# Reading a nanobody interface with FliW

The target is flagellar assembly factor FliW from Microbacteriaceae, possibly one domain of it: MNLTFIAPPPGFDPHTVFDLTTVEGAAGLYTLEDVDGADLRLFLVAPQLFVPDYSPELTTEHFAPLGAADASDVDVFVVASIEDGAPVVNLLAPILVNPSTLSATQVILDEKDWPLRAELIRPAA

The starting binder is a nanobody (VHH): QVQLVESGGGSVQAGGSLRLSCAASGSTLSNYNVAWFRQAPGKGREGVAVIRMGPHYADAVKGRFTISQDNAKNTLYLQMNSLKPEDTAMYYCAAYSLADIWRPVFSTEGIDYWGQGTQVTVSS

Here is the predicted structure of the unmutated complex.
Amino acid sequence: MNLTFIAPPPGFDPHTVFDLTTVEGAAGLYTLEDVDGADLRLFLVAPQLFVPDYSPELTTEHFAPLGAADASDVDVFVVASIEDGAPVVNLLAPILVNPSTLSATQVILDEKDWPLRAELIRPAA
Amino acid sequence: QVQLVESGGGSVQAGGSLRLSCAASGSTLSNYNVAWFRQAPGKGREGVAVIRMGPHYADAVKGRFTISQDNAKNTLYLQMNSLKPEDTAMYYCAAYSLADIWRPVFSTEGIDYWGQGTQVTVSS
């Protein structure tokens, strides 16, 4: 999926166009890569599978810039990284995607004290 | 199948630098987690650096070694600075599935592909 960020993600200036790709064999894991070959890559997680208690409250200020009429029109992804040898995700600053407009943004949530680093919960076998 | 071939090893004096390369063929390295391991004489194989959701380093090499990847050349690198005699080892390139996110970062179990190794010798 080719996405256009409404502003470059933090650390990725001036790049706004990225490919979101599924990771084969790992449901809910994605790569987000710059389309111009700058070797800029993030890993994203669909939090429903790995952080079942994550239910961010999105506001109109979050989703309207993506051309969405309400929160149900956007998909939520969280950035994954490794801390102390284990996968963690940033629940404070999700990436929002409108699959109808192919637009994206990273927002900072302030309605709850969401952690910058949360452990993934391994799905049941 | 992926084939991995290391190069760039050699002998250097302590404080010196080397750059290891790992050329891959048979598949694109960007579809894998990629790592450098090393094995000193009489010891087990230990992790040195890995690219798995970003770069990670063993404590013994932090600040001295840099792992990087050139996707256009399908090649993994290890830049080794401020080398110490304790860094003397056979260095191995390794690759494993991107889907493998639950194993410890430097585990040797579940590695799908290994190179044959390149020797690094650091004299005092």

The site on FliW includes the strand residues Leu29, Glu33, Arg41, Phe43, Ala80 to Ile82, and Pro87. Helical Phe50 also contributes, as do loops carrying Val23 to Ala26, Asp39, Asp84, Gly85, and Leu120 to Pro123. Numbering runs sequentially along each chain and follows no antibody scheme.

All structures and binding verdicts here come from computation, with no experimental measurement behind them. Each candidate is built on the best design so far, called the current lead, and is compared with it.

## CDR1 and the charged patch

The first candidate carries S30R in CDR1 and scores far above the starting design. The start cannot be placed reliably on FliW, so Ser30 has no contacts to compare. The new Arg30 forms salt bridges with the target's Glu33 and Asp39, and it lies against the target's Arg41, with a backbone hydrogen bond between them. The long, positive side chain probably gains enough from the acidic residues to offset the like charge of Arg41. This candidate becomes the current lead.

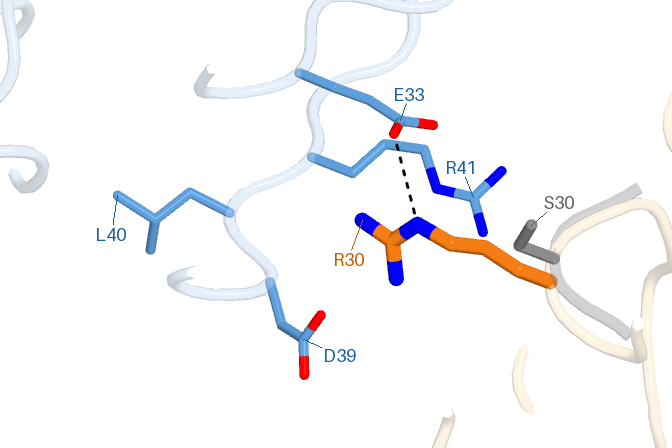
S30R near the target's Glu33, Asp39 and Arg41, with the old side chain in gray, the new one in orange and target residues in blue. Dashes in these pictures mark polar contacts in a single prediction; the description keeps to bonds found in a majority of the models.

## Around the target's Phe43 and Pro87

Pairing L98M with R103I in CDR3 is predicted to impair binding. Met98 rests on the target's Phe43 as Leu98 does, and neither arginine nor isoleucine at 103 touches FliW consistently. Elsewhere, the binder's Arg52 gains contact with the target's Ile82, while the binder's Trp102 loses the target's Pro87. That loss may matter, but the two replacements cannot be judged separately, and both are dropped.

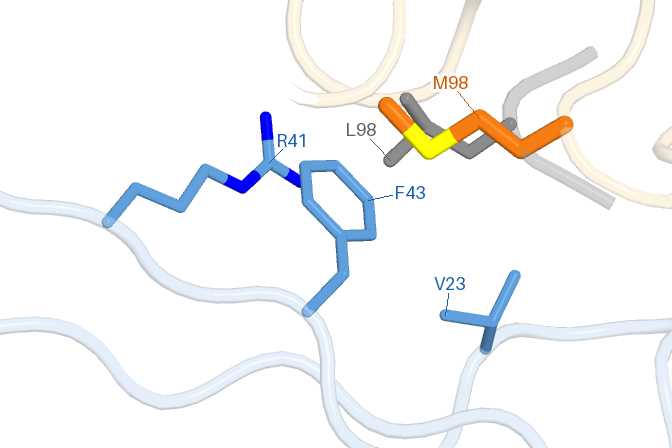
L98M beside the target's Val23, Arg41 and Phe43.

With M53L in CDR2 and W102F in CDR3, the modelled interaction gets stronger. Leu53 keeps methionine's contacts with the target's Phe43 and Ser81, gives up Ala80 and Ile82, and reaches Pro87. Phe102 occupies tryptophan's place among the target's Phe50, Pro87, Leu120 and Arg122, exchanging Pro123 for Ile121.

The binder's Arg52 and His56 also gain hydrogen bonds to the backbone of the target's Gly85, and His56 now meets Asp84. The more compact side chains may let CDR2 settle against this loop, though neither can be credited alone. Both pass into the current lead.

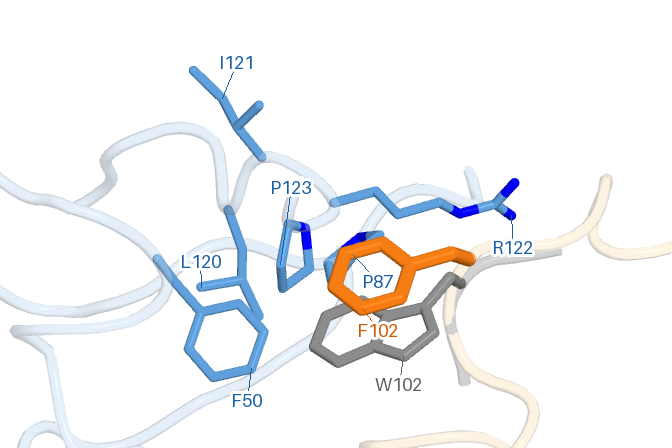
W102F among the target's Phe50, Pro87 and Leu120 to Pro123.

The replacement L98A is far inferior by the score. Leu98 leans on the ring of the target's Phe43, whereas the alanine variant has no dependable docked position. A methyl group is presumably too short to preserve that hydrophobic contact, so leucine stays.

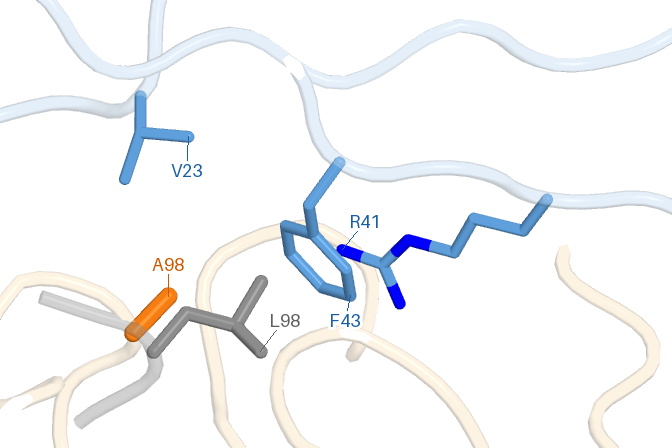
L98A near the target's Val23, Arg41 and Phe43.

At the same position, L98P scores far below the current lead. The leucine contact with the target's Phe43 again gives way to an uncertain complex. Proline lacks leucine's reach and also restricts the backbone, either of which could unsettle CDR3. It is not kept.

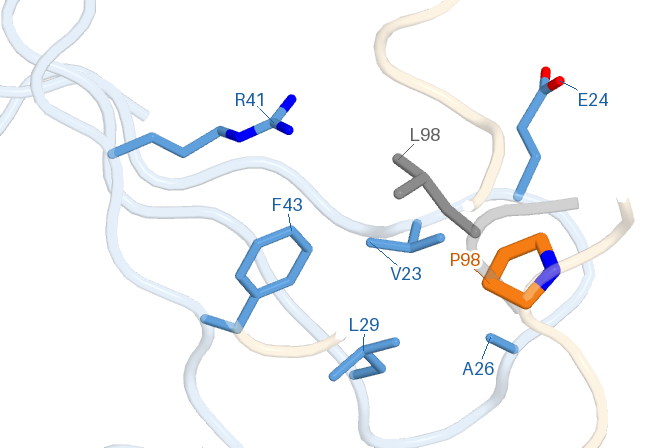
L98P with the target's Val23, Ala26, Leu29, Arg41 and Phe43.

## The loop at Gly85 and its neighbors

Next comes V105Q in CDR3, and the modelled interaction gets much weaker. Both valine and glutamine touch the target's Gly85, so the local contact explains little. Farther away, the binder's Arg30 loses its salt bridge to Asp39 and its close fit against Arg41, and the binder's His56 leaves Asp84. New contacts from the binder's Leu53 to Ile82 and Leu98 to Val23 apparently do not compensate. The longer, polar side chain may shift the whole nanobody, and Val105 is retained.

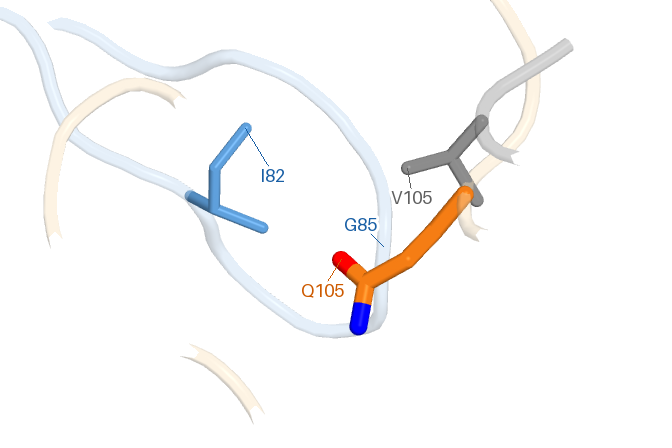
V105Q next to the target's Ile82 and Gly85.

A candidate combining H56Q and F102E is predicted to impair binding severely. In the current lead, His56 lies along the target's Ile82, Asp84 and Gly85 and hydrogen-bonds to the Gly85 backbone, while Phe102 sits in the patch around Phe50 and Leu120. With both rings removed, no trustworthy arrangement emerges. Burying a charge in that largely nonpolar patch could be costly, but glutamine may share the blame. Neither is adopted.

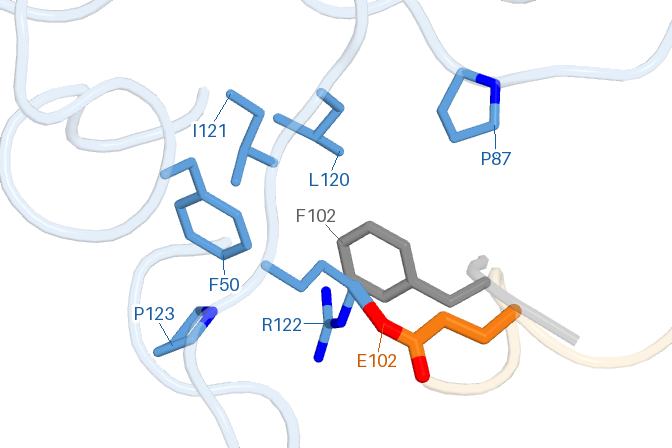
F102E among the target's Phe50, Pro87 and Leu120 to Pro123.

H56Y, made alone, is superior by the score. Tyr56 covers the same target residues as histidine, Ile82, Asp84 and Gly85, but without the backbone hydrogen bond. That bond therefore seems dispensable, and the larger ring may simply cover the loop better. Tyr56 joins the current lead.

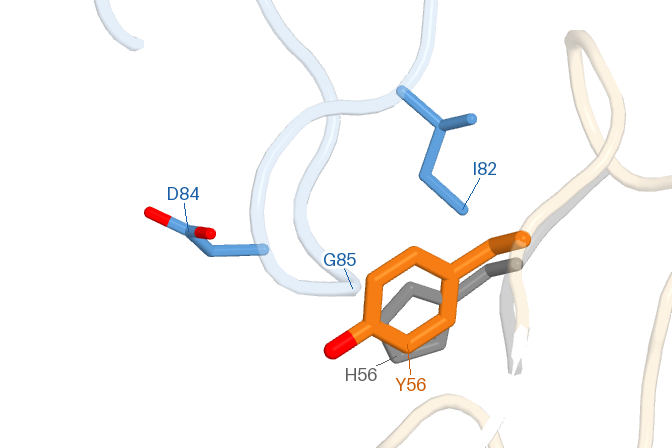
H56Y against the target's Ile82, Asp84 and Gly85.

Introducing R52Y and L53F together makes the modelled interaction much weaker. Tyr52 touches the target's Ile82 but loses arginine's hydrogen bond to Gly85. Phe53 keeps leucine's partners (Phe43, Ala80, Ser81 and Pro87) and adds the target's Leu29.

The binder's Tyr56 gains a hydrogen bond to Gly85, but CDR3 rearranges: its Ile101 moves from Leu29 to Phe50, and its Phe102 loses Pro87. The extra bulk in CDR2 may crowd the neighboring loop. The pair is discarded.

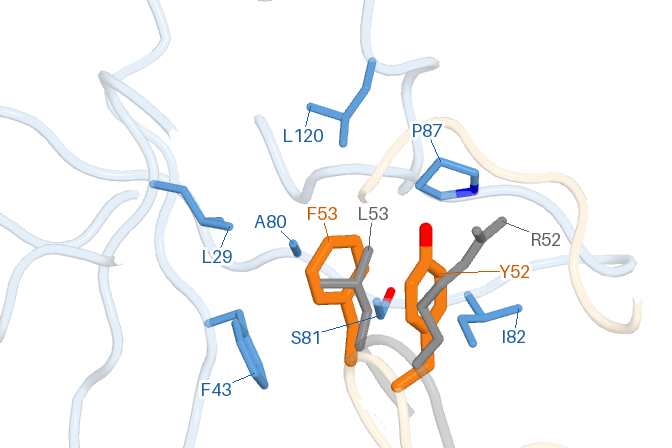
L53F and R52Y near the target's Leu29, Phe43, Ile82 and Pro87.

## CDR3 and the hydrophobic surface

The I101F candidate scores far below the current lead. Ile101 contacts the target's Leu29, and phenylalanine extends this to Pro87 and Leu120. The added contacts do not explain the drop, although the ring might compete with the binder's Phe102, which uses those same residues. Touching more of the target is no guarantee of a better fit, and isoleucine remains.

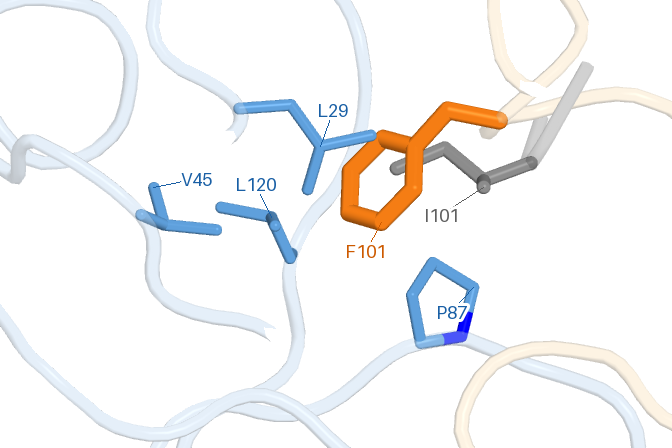
I101F beside the target's Leu29, Val45, Pro87 and Leu120.

Y56V with F102Q is far inferior by the score. The current lead has Tyr56 on the target's Ile82, Asp84 and Gly85, and Phe102 on Phe50, Pro87 and Leu120 to Pro123. The candidate yields no reliable binding geometry. Valine offers less surface and glutamine is polar, so either could be responsible, and both are set aside.

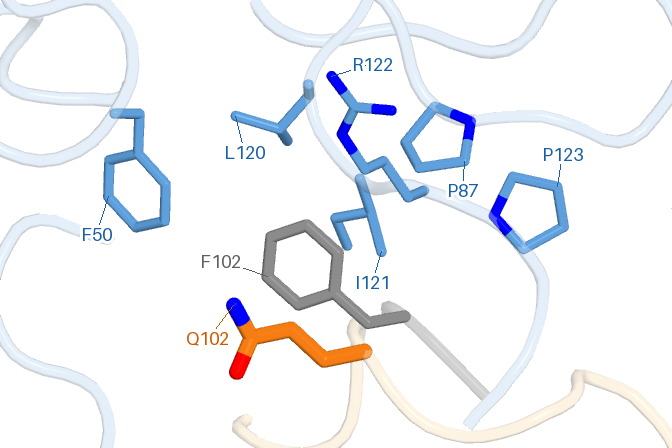
F102Q among the target's Phe50, Pro87 and Leu120 to Pro123.

For A99I, the prediction is greatly impaired binding. Ala99 fits against the target's Gly25 and Ala26, but with isoleucine the nanobody's placement becomes uncertain. Such small target residues let the chains approach closely, probably leaving no room for a branched side chain. Alanine is kept.

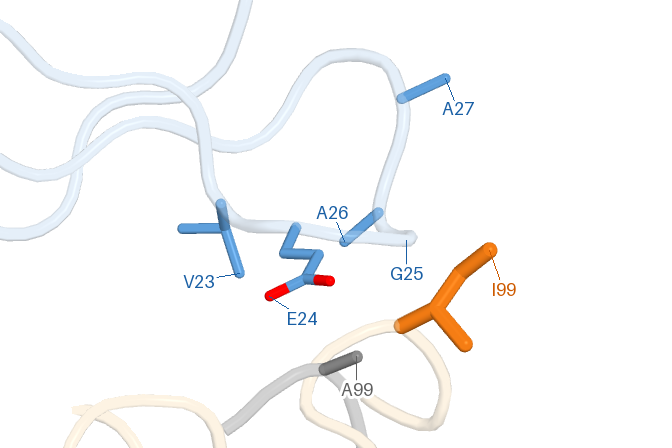
A99I beside the target loop from Val23 to Ala27.

When R52P accompanies F102Y, the candidate scores far below the current lead. Pro52 only grazes the target's Phe43 and Ile82, and arginine's hydrogen bond to Gly85 is gone. Tyr102 holds Phe50 and Leu120 to Arg122 but loses Pro87 and Pro123.

The binder's Ala99 also slips off Gly25, while its Leu53 and Val105 reach Ile82 and its Tyr56 hydrogen-bonds to Gly85. Either proline's backbone constraint or tyrosine's hydroxyl might cause this shift, and neither is carried forward.

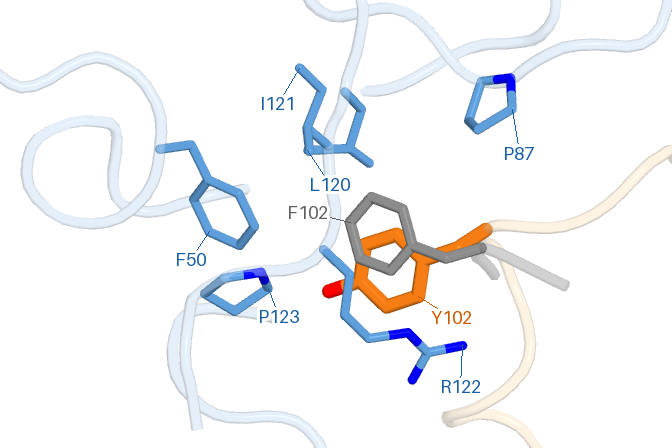
F102Y among the target's Phe50, Pro87 and Leu120 to Pro123.

With F102V alone, the modelled interaction gets much weaker. Phenylalanine spans the target's Phe50, Pro87 and Leu120 to Pro123, whereas the valine variant cannot be docked with confidence. This candidate isolates position 102 and suggests that hydrophobicity is insufficient without a broad side chain to fill the space. Phe102 stays.

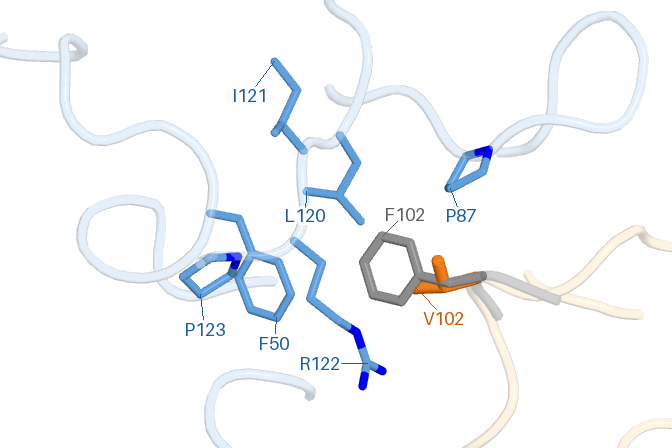
F102V among the target's Phe50, Pro87 and Leu120 to Pro123.

## Polar contacts of CDR1 and CDR2

The charge reversal R30E is predicted to impair binding sharply. In the current lead, Arg30 forms a salt bridge with the target's Glu33 and lies against Arg41, with its backbone hydrogen bond intact. Glutamate leaves the complex without a credible orientation, plausibly because Glu33 and Asp39 repel it. Since serine also gives an uncertain complex, the loss of arginine may itself be enough. Arg30 is retained.

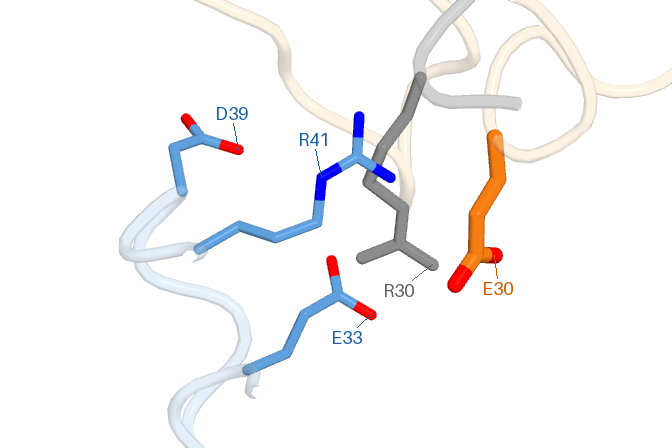
R30E near the target's Glu33, Asp39 and Arg41.

The conservative pair R52K and Y56F is inferior by the score. Lys52 just brushes the target's Ile82 and lacks arginine's hydrogen bond to Gly85. Phe56 preserves tyrosine's contacts with Ile82, Asp84 and Gly85. The missing bond is the visible difference, but a cost from removing tyrosine's hydroxyl cannot be excluded. The current lead is unchanged.

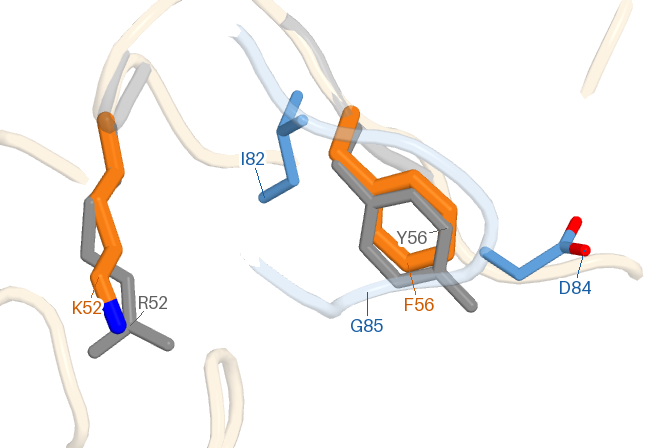
Y56F and R52K beside the target's Ile82, Asp84 and Gly85.

## The whole interface

The best design overall carries S30R, M53L, H56Y and W102F. It scores far above the start, and its interface is predicted with confidence.

Its sequence is: QVQLVESGGGSVQAGGSLRLSCAASGSTLRNYNVAWFRQAPGKGREGVAVIRLGPYYADAVKGRFTISQDNAKNTLYLQMNSLKPEDTAMYYCAAYSLADIFRPVFSTEGIDYWGQGTQVTVSS

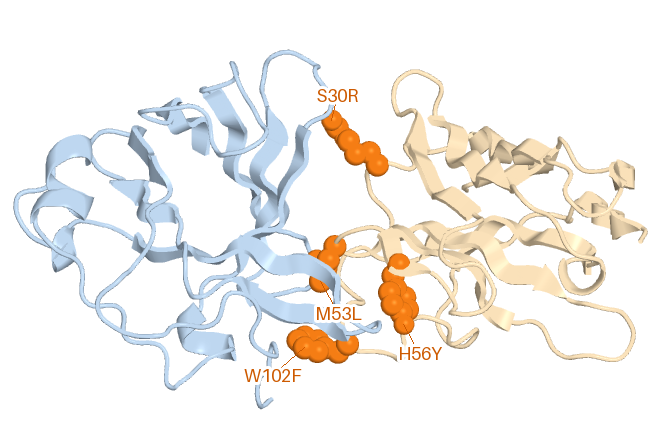
The final complex, with FliW in pale blue, the nanobody in pale orange and side chains that differ from the start as orange spheres.

The predictions favor a binder with arginine at 30, facing the target's Glu33, and a broad, nonpolar ring at 102, where phenylalanine spans the target's Phe50, Pro87 and Leu120 to Pro123. Between them, they favor medium aliphatic side chains: Leu53 and Leu98 on the target's Phe43, and Ile101 on its Leu29. Close approaches appear to suit small binder residues, with Ala99 at the target's Gly25 and Ala26, and Val105 at its Gly85.

Along the Gly85 loop, the preferred binder residues are an aromatic Tyr56 and a hydrogen-bonding Arg52, although position 52 is never varied alone. The binder's framework Asn71 adds a hydrogen bond to the target's Asp39, but its importance is untested.

For predicted binding, avoid negative charge at 30, alanine or proline at 98, added bulk at 99 or 101, a small side chain at 102 and glutamine at 105. Polar residues at 102 and extra rings at 52 and 53 also look unfavorable, though that evidence comes only from paired replacements.